Side-chain requirements for an antibody Fv against nitrogen regulatory protein P-II

The antibody Fv examined here covers a largely helical surface of nitrogen regulatory protein P-II, formed by two helices and the loops that follow them. Hydrophobic side chains lie there among amides and charged groups. All structures and binding changes described below are predicted by computation, and none has been observed experimentally.

Target sequence: MKKVEAIIHSYKIEEVKLALVNVGIIGMTISELKGFGSQKGVTTRYRGSEYKVEFLPKIKVEIVVDDEQADYIVQQISLAARTGEIGDGKIFVRPINNVIRIRTNEQGIAAM

Starting Fv: VH: QITLKESGPTLVKPTQTLTLTCTFSGFSSSKSVVVISWIRQPPGKALEWLASIFSKKIKSYNPSLKSRLTVTKDTSKNQVVLTMTNMDPVDTATYYCARKDETSFHYWGQGTLVTVSS VL: DIQMTQSPSSLSTSVGDRVTITCRASQDISFRLAWYQQKPGKAPKLLIYDAKKLQSGVASRFSGSGSGTDFTFTISSLQPEDVATYFCQQNYAGIITFGQGTKLEIK

In silico complex, binder last:
């Protein structure tokens, strides 16, 4: 089992969601974040000088999938979120030791 | 090296169910996700995507035709099967099996013409 | 569904001429567009993907441009072997639609 975590532009969430839903992924969670990287953040002017202001809004999307599906899901998120510019974000893929359904105590693949 | 071939009936009567098989070989791993798709083309008309399959659990369908389509994959036979119900003369088309690499169809079968008539 | 409208539907021009074909999407599809060549009785051949990227093994006289809703396919100098029908294809959010095609002939 793999956990796929994608940090993307906030305005790409609908395209990413639709891409995942269109291939049958219905269980996902999102978090609103602020992020900073090579994009230099939002630029503002003060007394004729340019200042880097603050973290930019981002969305984190989290999905747990079978090992054999992980590369496909990563591709779908990447294609949907890509603009080609700096700041498109990153996708992290981690193995997950176990999944437990709280209601039933089902474990592993059965809990997904 | 990579080949895809469509097989199945070439003549189907209205209301019958069409079943087509795509047999593929030369499948290389690993640097990109590989998706097998069905695409049809009525004579002299535009291509129409029908369905795509990555795995038993991961499939997608043309929304306008979804109620009529089923796609399945048999990994042991290197086969993908399309089933289309309630065939009508307007479904007369060449049916292609194709491999989608990321966003685009890099490898196509030769196609099979399916005629729907009485 | 995202509709793709190609223009023109047919085109007749001379060897050596510059050919331009356009596709318009019914909504913003970013750069999610490919171009195919199809000769009679044959399956389509991919020429351009991601709006402007040339597929490996495709002649450099073929090119693509555009983003959003308006896309252009160009043959810089038409060759006799380029007689075919050309299609655009979008892949926004994993749903695929094709343009109706442009039939290209030589005068």

Numbering is sequential along each chain and follows no antibody scheme. At the start, the heavy chain gathers around target Tyr72 and extends along that helix to Leu79. The light chain covers target Glu15 to Asn22 on the other helix and reaches the loop at Arg82 and Thr83. Each variant is made from, and compared with, the best design so far, called the incumbent.

(1) Heavy-chain isoleucine 58, which rests against target Gln69 and Tyr72 from CDR-H2, is mutated to valine. The mutation appears inconsequential for predicted binding, and the starting design remains the incumbent. Valine keeps both contacts and also meets target Val23, while light-chain Ala93 loses target Ala19. The smaller branched side chain probably preserves enough of the packing.

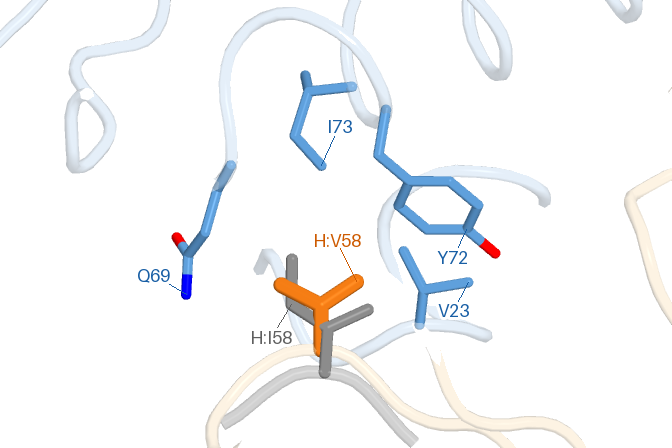
Heavy-chain isoleucine 58 to valine, with the old side chain in gray, the new in orange, and target Val23, Gln69, Tyr72 and Ile73 in blue. Only one of the repeated predictions is pictured each time, with dashes for its possible hydrogen bonds; some don't hold up in repeat predictions, and the text doesn't count them.

(2) Two light-chain mutations are combined, arginine 32 to histidine in CDR-L1 and tyrosine 92 to tryptophan in CDR-L3. The arginine forms a salt bridge with target Glu15 and hydrogen bonds to the backbone of Leu79 and Arg82, but lies near the like-charged Lys12. The tyrosine leans on target Glu15. In the model, the pair renders the Fv stickier toward the target, and this variant becomes the incumbent. His32 contacts target Leu79 and keeps that backbone bond, while Trp92 hydrogen bonds to target Glu15 and covers both it and Leu18. Relief of charge repulsion and the larger ring may each help, but their contributions cannot be separated here.

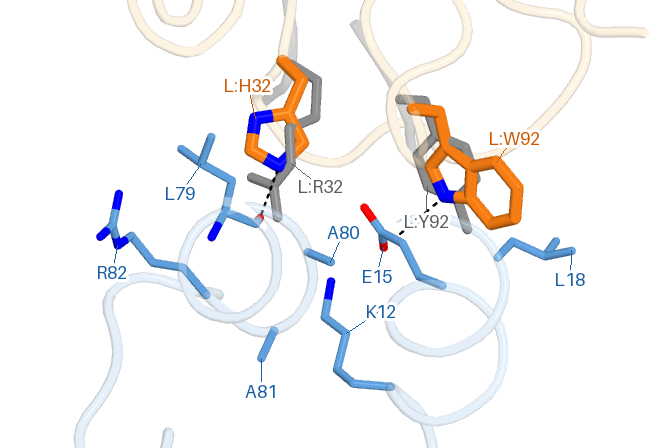
Light-chain arginine 32 to histidine and tyrosine 92 to tryptophan, with target Lys12, Glu15, Leu18, Leu79 and Arg82.

(3) Heavy-chain phenylalanine 54 to serine, in CDR-H2, accompanies heavy-chain glutamate 102 to aspartate, in CDR-H3. The phenylalanine contacts target Gln69 and Tyr72, and the glutamate contacts Leu79. The pair is predicted to be affinity-reducing and is discarded. Ser54 retains only target Tyr72, while Asp102 keeps Leu79 and adds a hydrogen bond to Gln75. Nearby heavy-chain contacts with target Val23 and Ile25 disappear. Loss of the aromatic ring is a plausible cause, although this variant does not isolate it.

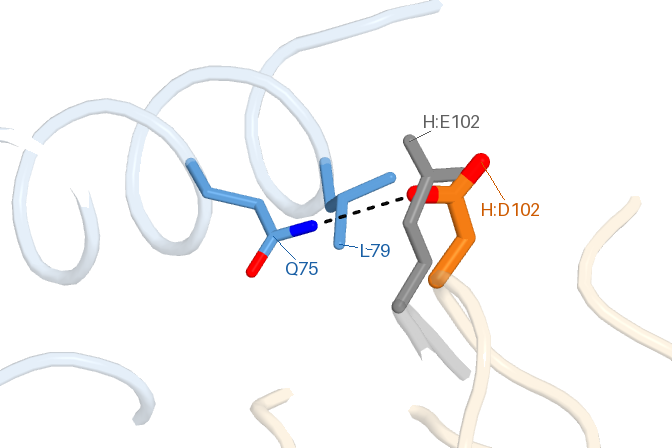
Heavy-chain glutamate 102 to aspartate, with target Gln75 and Leu79.

(4) Heavy-chain glutamate 102, lying against target Leu79, is mutated to proline. This appears to matter little for computed binding, so the glutamate stays. Proline contacts target Gln75 and Leu79, and light-chain His32 gains a hydrogen bond to target Glu15. The negative charge at this position seems dispensable.

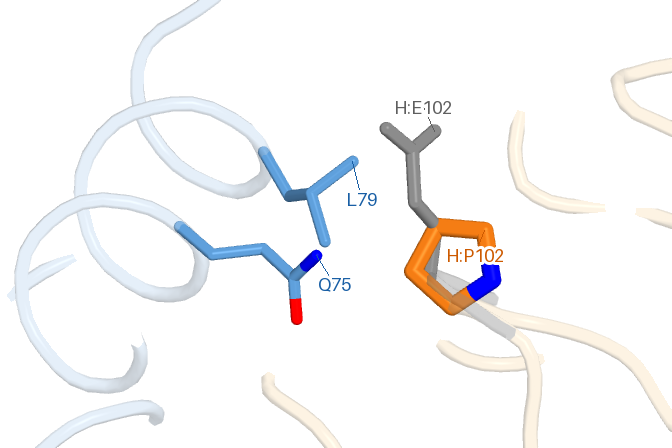
Heavy-chain glutamate 102 to proline, beside target Gln75 and Leu79.

(5) Light-chain alanine 93 to histidine alters a CDR-L3 residue that sits against target Leu18 and Ala19 and hydrogen bonds through its backbone to Asn22. The mutation is expected to make the Fv less sticky and is not kept. Histidine only grazes target Glu15. Light-chain His32 loses its bond to target Leu79 and CDR-H2 loses some packing, although heavy-chain Glu102 gains a salt bridge with target Arg82. The ring is probably too large for the space that a methyl group fills against the helix.

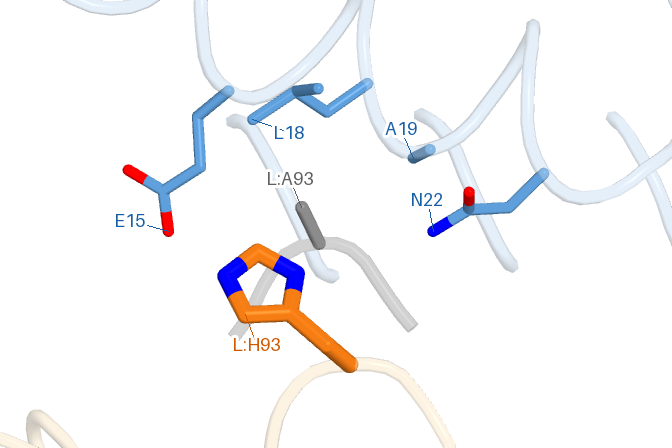
Light-chain alanine 93 to histidine, with target Glu15, Leu18, Ala19 and Asn22.

(6) Heavy-chain phenylalanine 54 to isoleucine is paired with lysine 57 to leucine in the same loop. The ring contacts target Gln69 and Tyr72, and the lysine forms a salt bridge with target Asp66. The prediction classes the pair as strongly affinity-reducing, and the incumbent stands. Ile54 keeps only target Tyr72, Leu57 scarcely reaches Asp66 and Gln69, and neighboring contacts with target Val23 and Ile25 are lost. Removing both a ring and a charge pair could account for the decline, in unknown proportions.

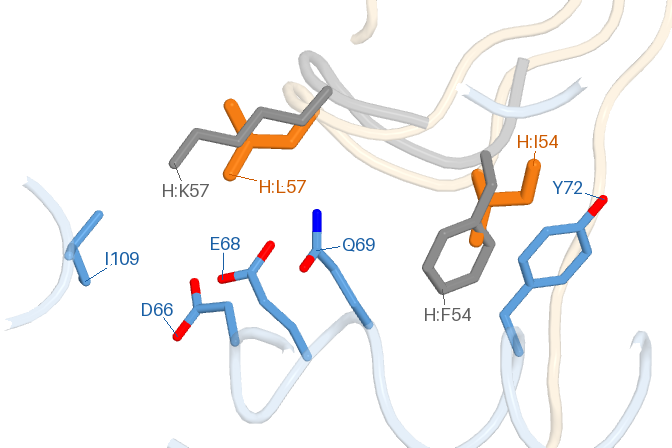
Heavy-chain phenylalanine 54 to isoleucine and lysine 57 to leucine, with target Asp66, Glu68, Gln69 and Tyr72.

(7) Light-chain tryptophan 92, which hydrogen bonds to target Glu15 and covers Leu18, is mutated to asparagine. The mutation appears detrimental to modelled binding and is set aside. Asparagine makes no lasting contact with the target. CDR-H2 also loses packing against target Val23 and Ile25, while heavy-chain Glu102 gains contacts with target Gln75 and Arg82. An amide can donate a hydrogen bond, but this one is probably too short to reach.

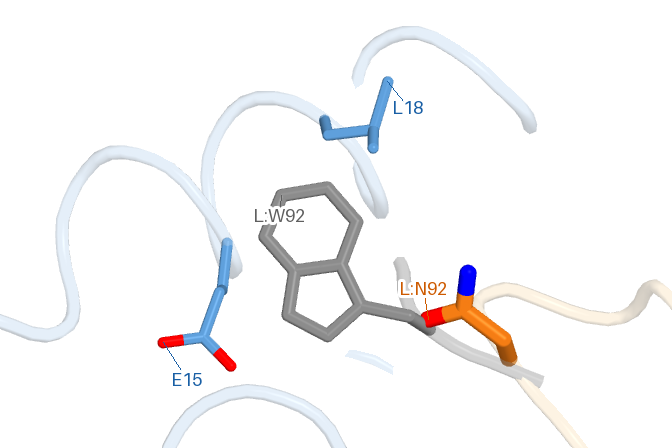
Light-chain tryptophan 92 to asparagine, with target Glu15 and Leu18.

(8) Heavy-chain phenylalanine 54 to tyrosine adds a hydroxyl to the ring that meets target Gln69 and Tyr72. The modelled Fv is about as sticky as before, and phenylalanine is retained. Tyrosine stays against target Tyr72 and hydrogen bonds to the backbone of Glu68, while heavy-chain Ile58 loses target Ile25. The shared aromatic ring seems to be what matters, with no net return from the extra bond.

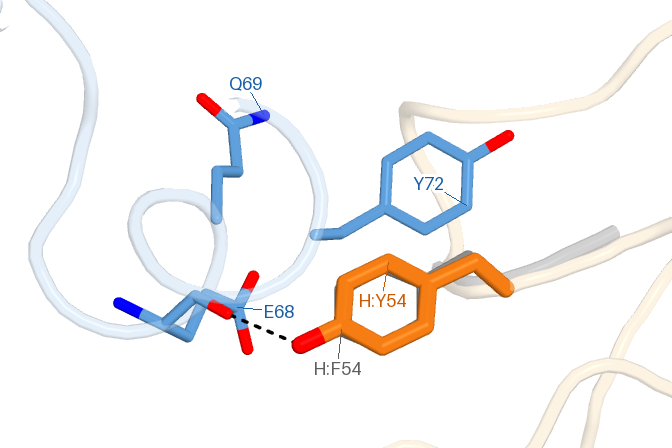
Heavy-chain phenylalanine 54 to tyrosine, with target Glu68, Gln69 and Tyr72.

(9) Light-chain tryptophan 92 to arginine replaces the indole over target Glu15 and Leu18 with a long cationic side chain. The mutation is computed to be roughly affinity-neutral and is not adopted. Arginine lies against target Glu15, without a salt bridge or the Leu18 contact. General attraction to the acidic residue may compensate for what the indole supplied.

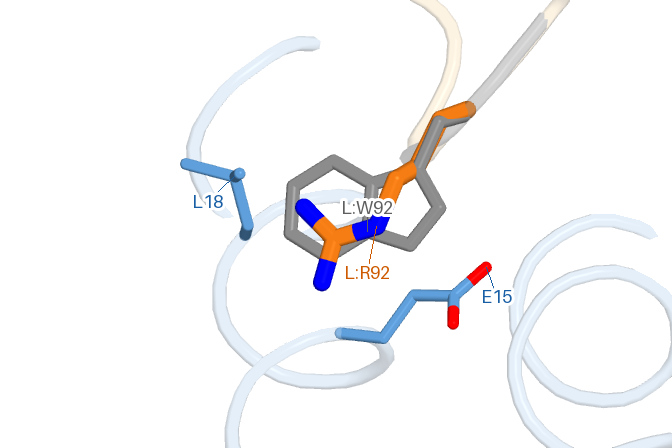
Light-chain tryptophan 92 to arginine, beside target Glu15 and Leu18.

(10) Heavy-chain phenylalanine 54 to isoleucine is combined with light-chain alanine 93 to glutamate. The phenylalanine contacts target Gln69 and Tyr72, and the alanine engages target Leu18, Ala19 and Asn22. Together the mutations appear highly detrimental to predicted binding, and neither is kept. The variant cannot be placed reliably on the target, so its contacts offer no explanation. Loss of the ring and crowding at the alanine site are both possible causes.

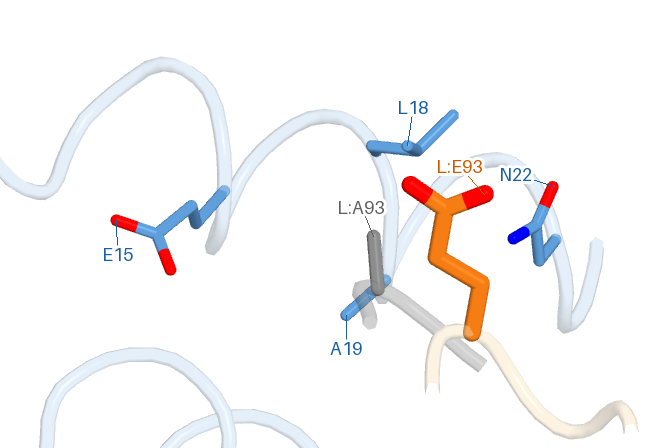
Light-chain alanine 93 to glutamate, with target Glu15, Leu18, Ala19 and Asn22.

(11) Light-chain tryptophan 92, the partner of target Glu15 and Leu18, is mutated to methionine. By prediction this renders the Fv far less sticky, and tryptophan stays. Methionine touches only target Glu15, and heavy-chain Ile58 loses target Ile25. Unlike tryptophan or arginine, methionine offers the carboxylate neither a hydrogen-bond donor nor a positive charge, which may contribute. The contacts do not explain why the penalty exceeds that of asparagine.

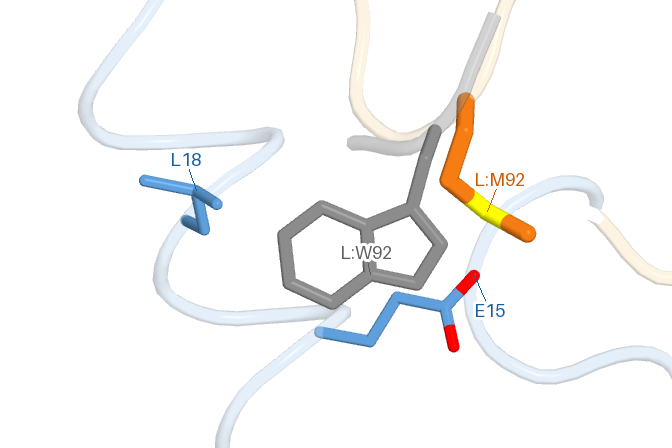
Light-chain tryptophan 92 to methionine, with target Glu15 and Leu18.

(12) Heavy-chain serine 60, a CDR-H2 residue adjoining target Val23, is mutated to arginine. The model marks this as affinity-reducing, leaving the incumbent in place. Arginine reaches target Asn22 as well as Val23, but light-chain Ile95 loses Asn22 and heavy-chain Ile58 loses target Ile25. The long side chain probably gains its contact by displacing its neighbors.

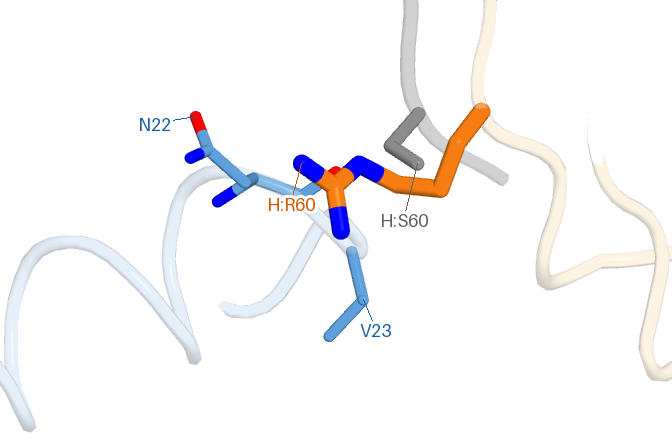
Heavy-chain serine 60 to arginine, with target Asn22 and Val23.

(13) Heavy-chain lysine 59 to phenylalanine changes a CDR-H2 residue whose backbone hydrogen bonds to that of target Val23. The mutation appears to have little consequence for predicted binding and is not carried forward. Phenylalanine only brushes target Asn22, Val23 and Gly24. Neither side chain seems to contribute much, though it is unclear why the backbone bond can lapse without evident cost.

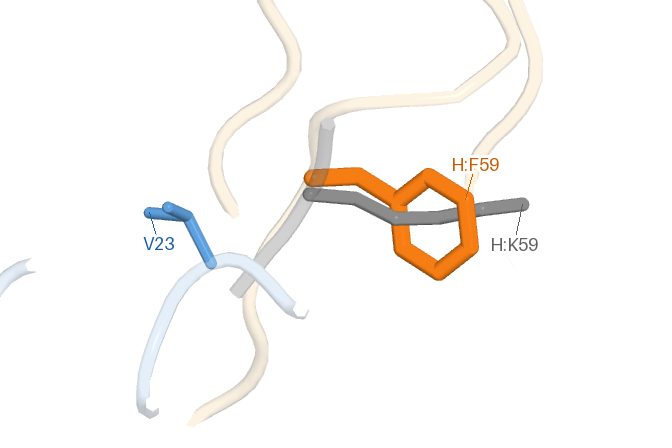
Heavy-chain lysine 59 to phenylalanine, beside target Val23.

(14) Light-chain glycine 94, in CDR-L3, has no persistent target contact and is mutated to asparagine. The computed effect is a stickier Fv, which becomes the incumbent. Asparagine hydrogen bonds to the backbone of target Ala19 and to Gln76, and rests against Val23. Its amide likely helps by filling unused space and linking the two target helices.

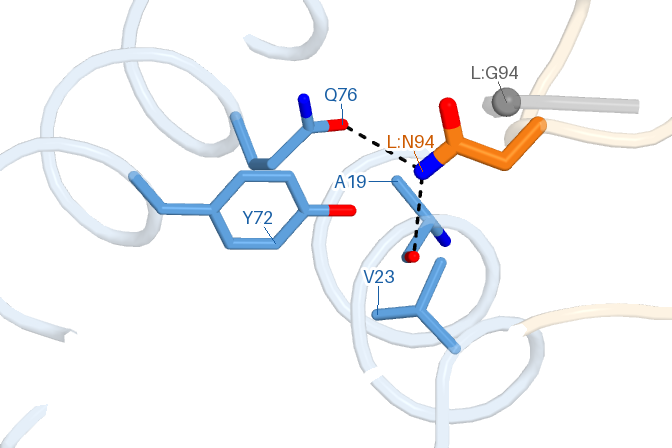
Light-chain glycine 94 to asparagine, with target Ala19, Val23, Tyr72 and Gln76.

(15) Heavy-chain phenylalanine 54, which in this incumbent contacts target Tyr72, is mutated to asparagine. The mutation is predicted to be severely affinity-reducing and is rejected. No dependable bound arrangement emerges, so new contacts cannot be assigned. Because this mutation stands alone, it strengthens the inference that the position needs an aromatic ring, for which a small polar group is no substitute.

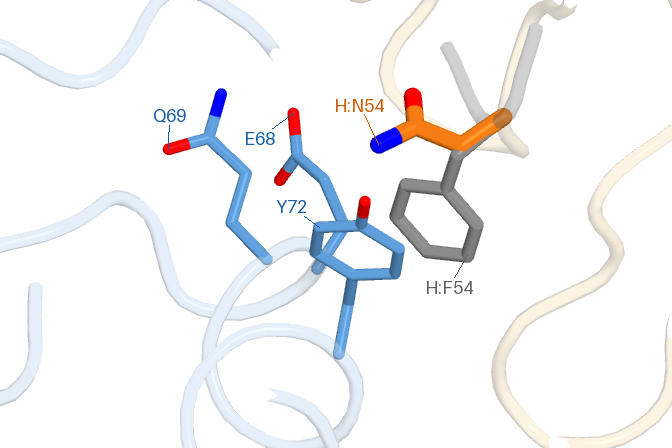
Heavy-chain phenylalanine 54 to asparagine, laid onto the earlier design's pose, with target Glu68, Gln69 and Tyr72.

(16) Heavy-chain isoleucine 58 to leucine moves the branch point of a side chain now touching target Val23, Ile25, Gln69 and Tyr72. The mutation appears beneficial to modelled binding, and the variant becomes the incumbent. Leucine exchanges target Val23 for Gly24 and Ile73 and keeps the rest, while light-chain Phe31 gains contact with target Thr83. Since valine changes little and leucine matches isoleucine in size, shape is the likely cause: branching farther from the backbone may fit this hollow better.

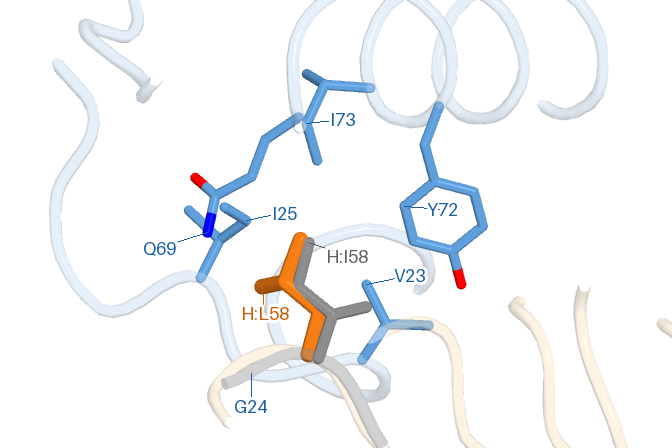
Heavy-chain isoleucine 58 to leucine, with target Val23, Gly24, Ile25, Gln69, Tyr72 and Ile73.

(17) Heavy-chain valine 33, which meets target Asp71 and Tyr72 from CDR-H1, is mutated to leucine. In the model this leaves the Fv neither appreciably more nor less sticky, and valine is retained. Leucine keeps both contacts and adds target Gln75. Extra hydrocarbon against that polar side chain probably buys little.

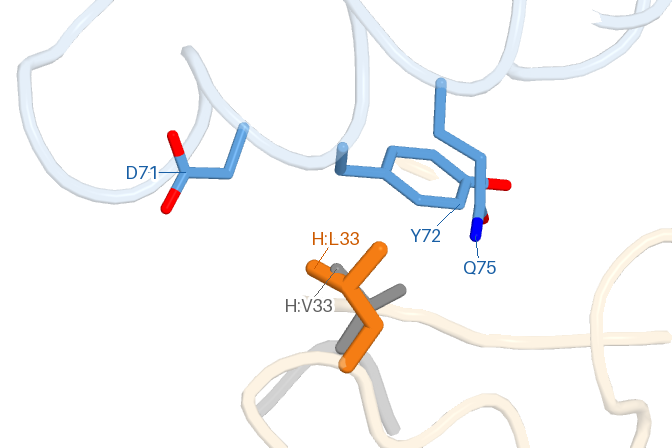
Heavy-chain valine 33 to leucine, with target Asp71, Tyr72 and Gln75.

The best design overall is variant 16. It carries light-chain arginine 32 to histidine, tyrosine 92 to tryptophan and glycine 94 to asparagine, together with heavy-chain isoleucine 58 to leucine. It is predicted to bind far better than the starting Fv, and its interface is modelled with confidence.

Final Fv: VH: QITLKESGPTLVKPTQTLTLTCTFSGFSSSKSVVVISWIRQPPGKALEWLASIFSKKLKSYNPSLKSRLTVTKDTSKNQVVLTMTNMDPVDTATYYCARKDETSFHYWGQGTLVTVSS VL: DIQMTQSPSSLSTSVGDRVTITCRASQDISFHLAWYQQKPGKAPKLLIYDAKKLQSGVASRFSGSGSGTDFTFTISSLQPEDVATYFCQQNWANIITFGQGTKLEIK

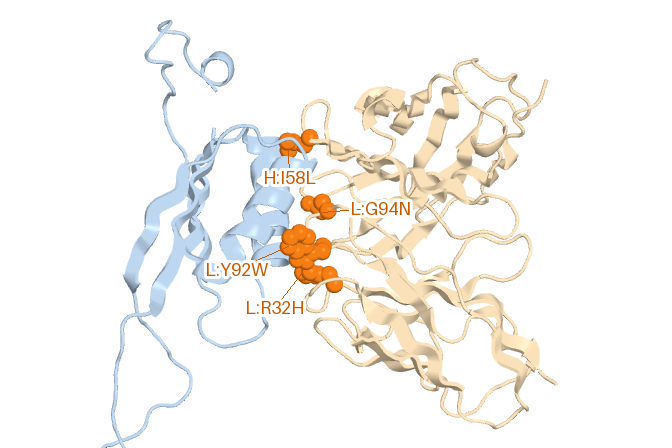
The whole final complex, with the target in pale blue, the Fv in pale orange, and side chains that differ from the start as orange spheres.

On the heavy chain, the predictions favor hydrophobic packing around target Tyr72, with an aromatic ring at position 54 and leucine at 58 reaching toward target Ile25 and Ile73. They prefer the small serine to arginine at 60. Heavy-chain positions 33, 59 and 102 each tolerate the single mutation tested, without predicted gain.

On the light chain, the predictions favor a large hydrogen-bond donor at position 92, tryptophan or arginine, facing target Glu15. They also favor a small residue at 93, close against target Leu18 and Ala19, and asparagine at 94 to bridge the helices. Histidine at light-chain 32 is supported only in combination with Trp92. They argue against nonaromatic residues at heavy-chain 54, bulk at heavy-chain 60 or light-chain 93, and a short or purely nonpolar side chain at light-chain 92.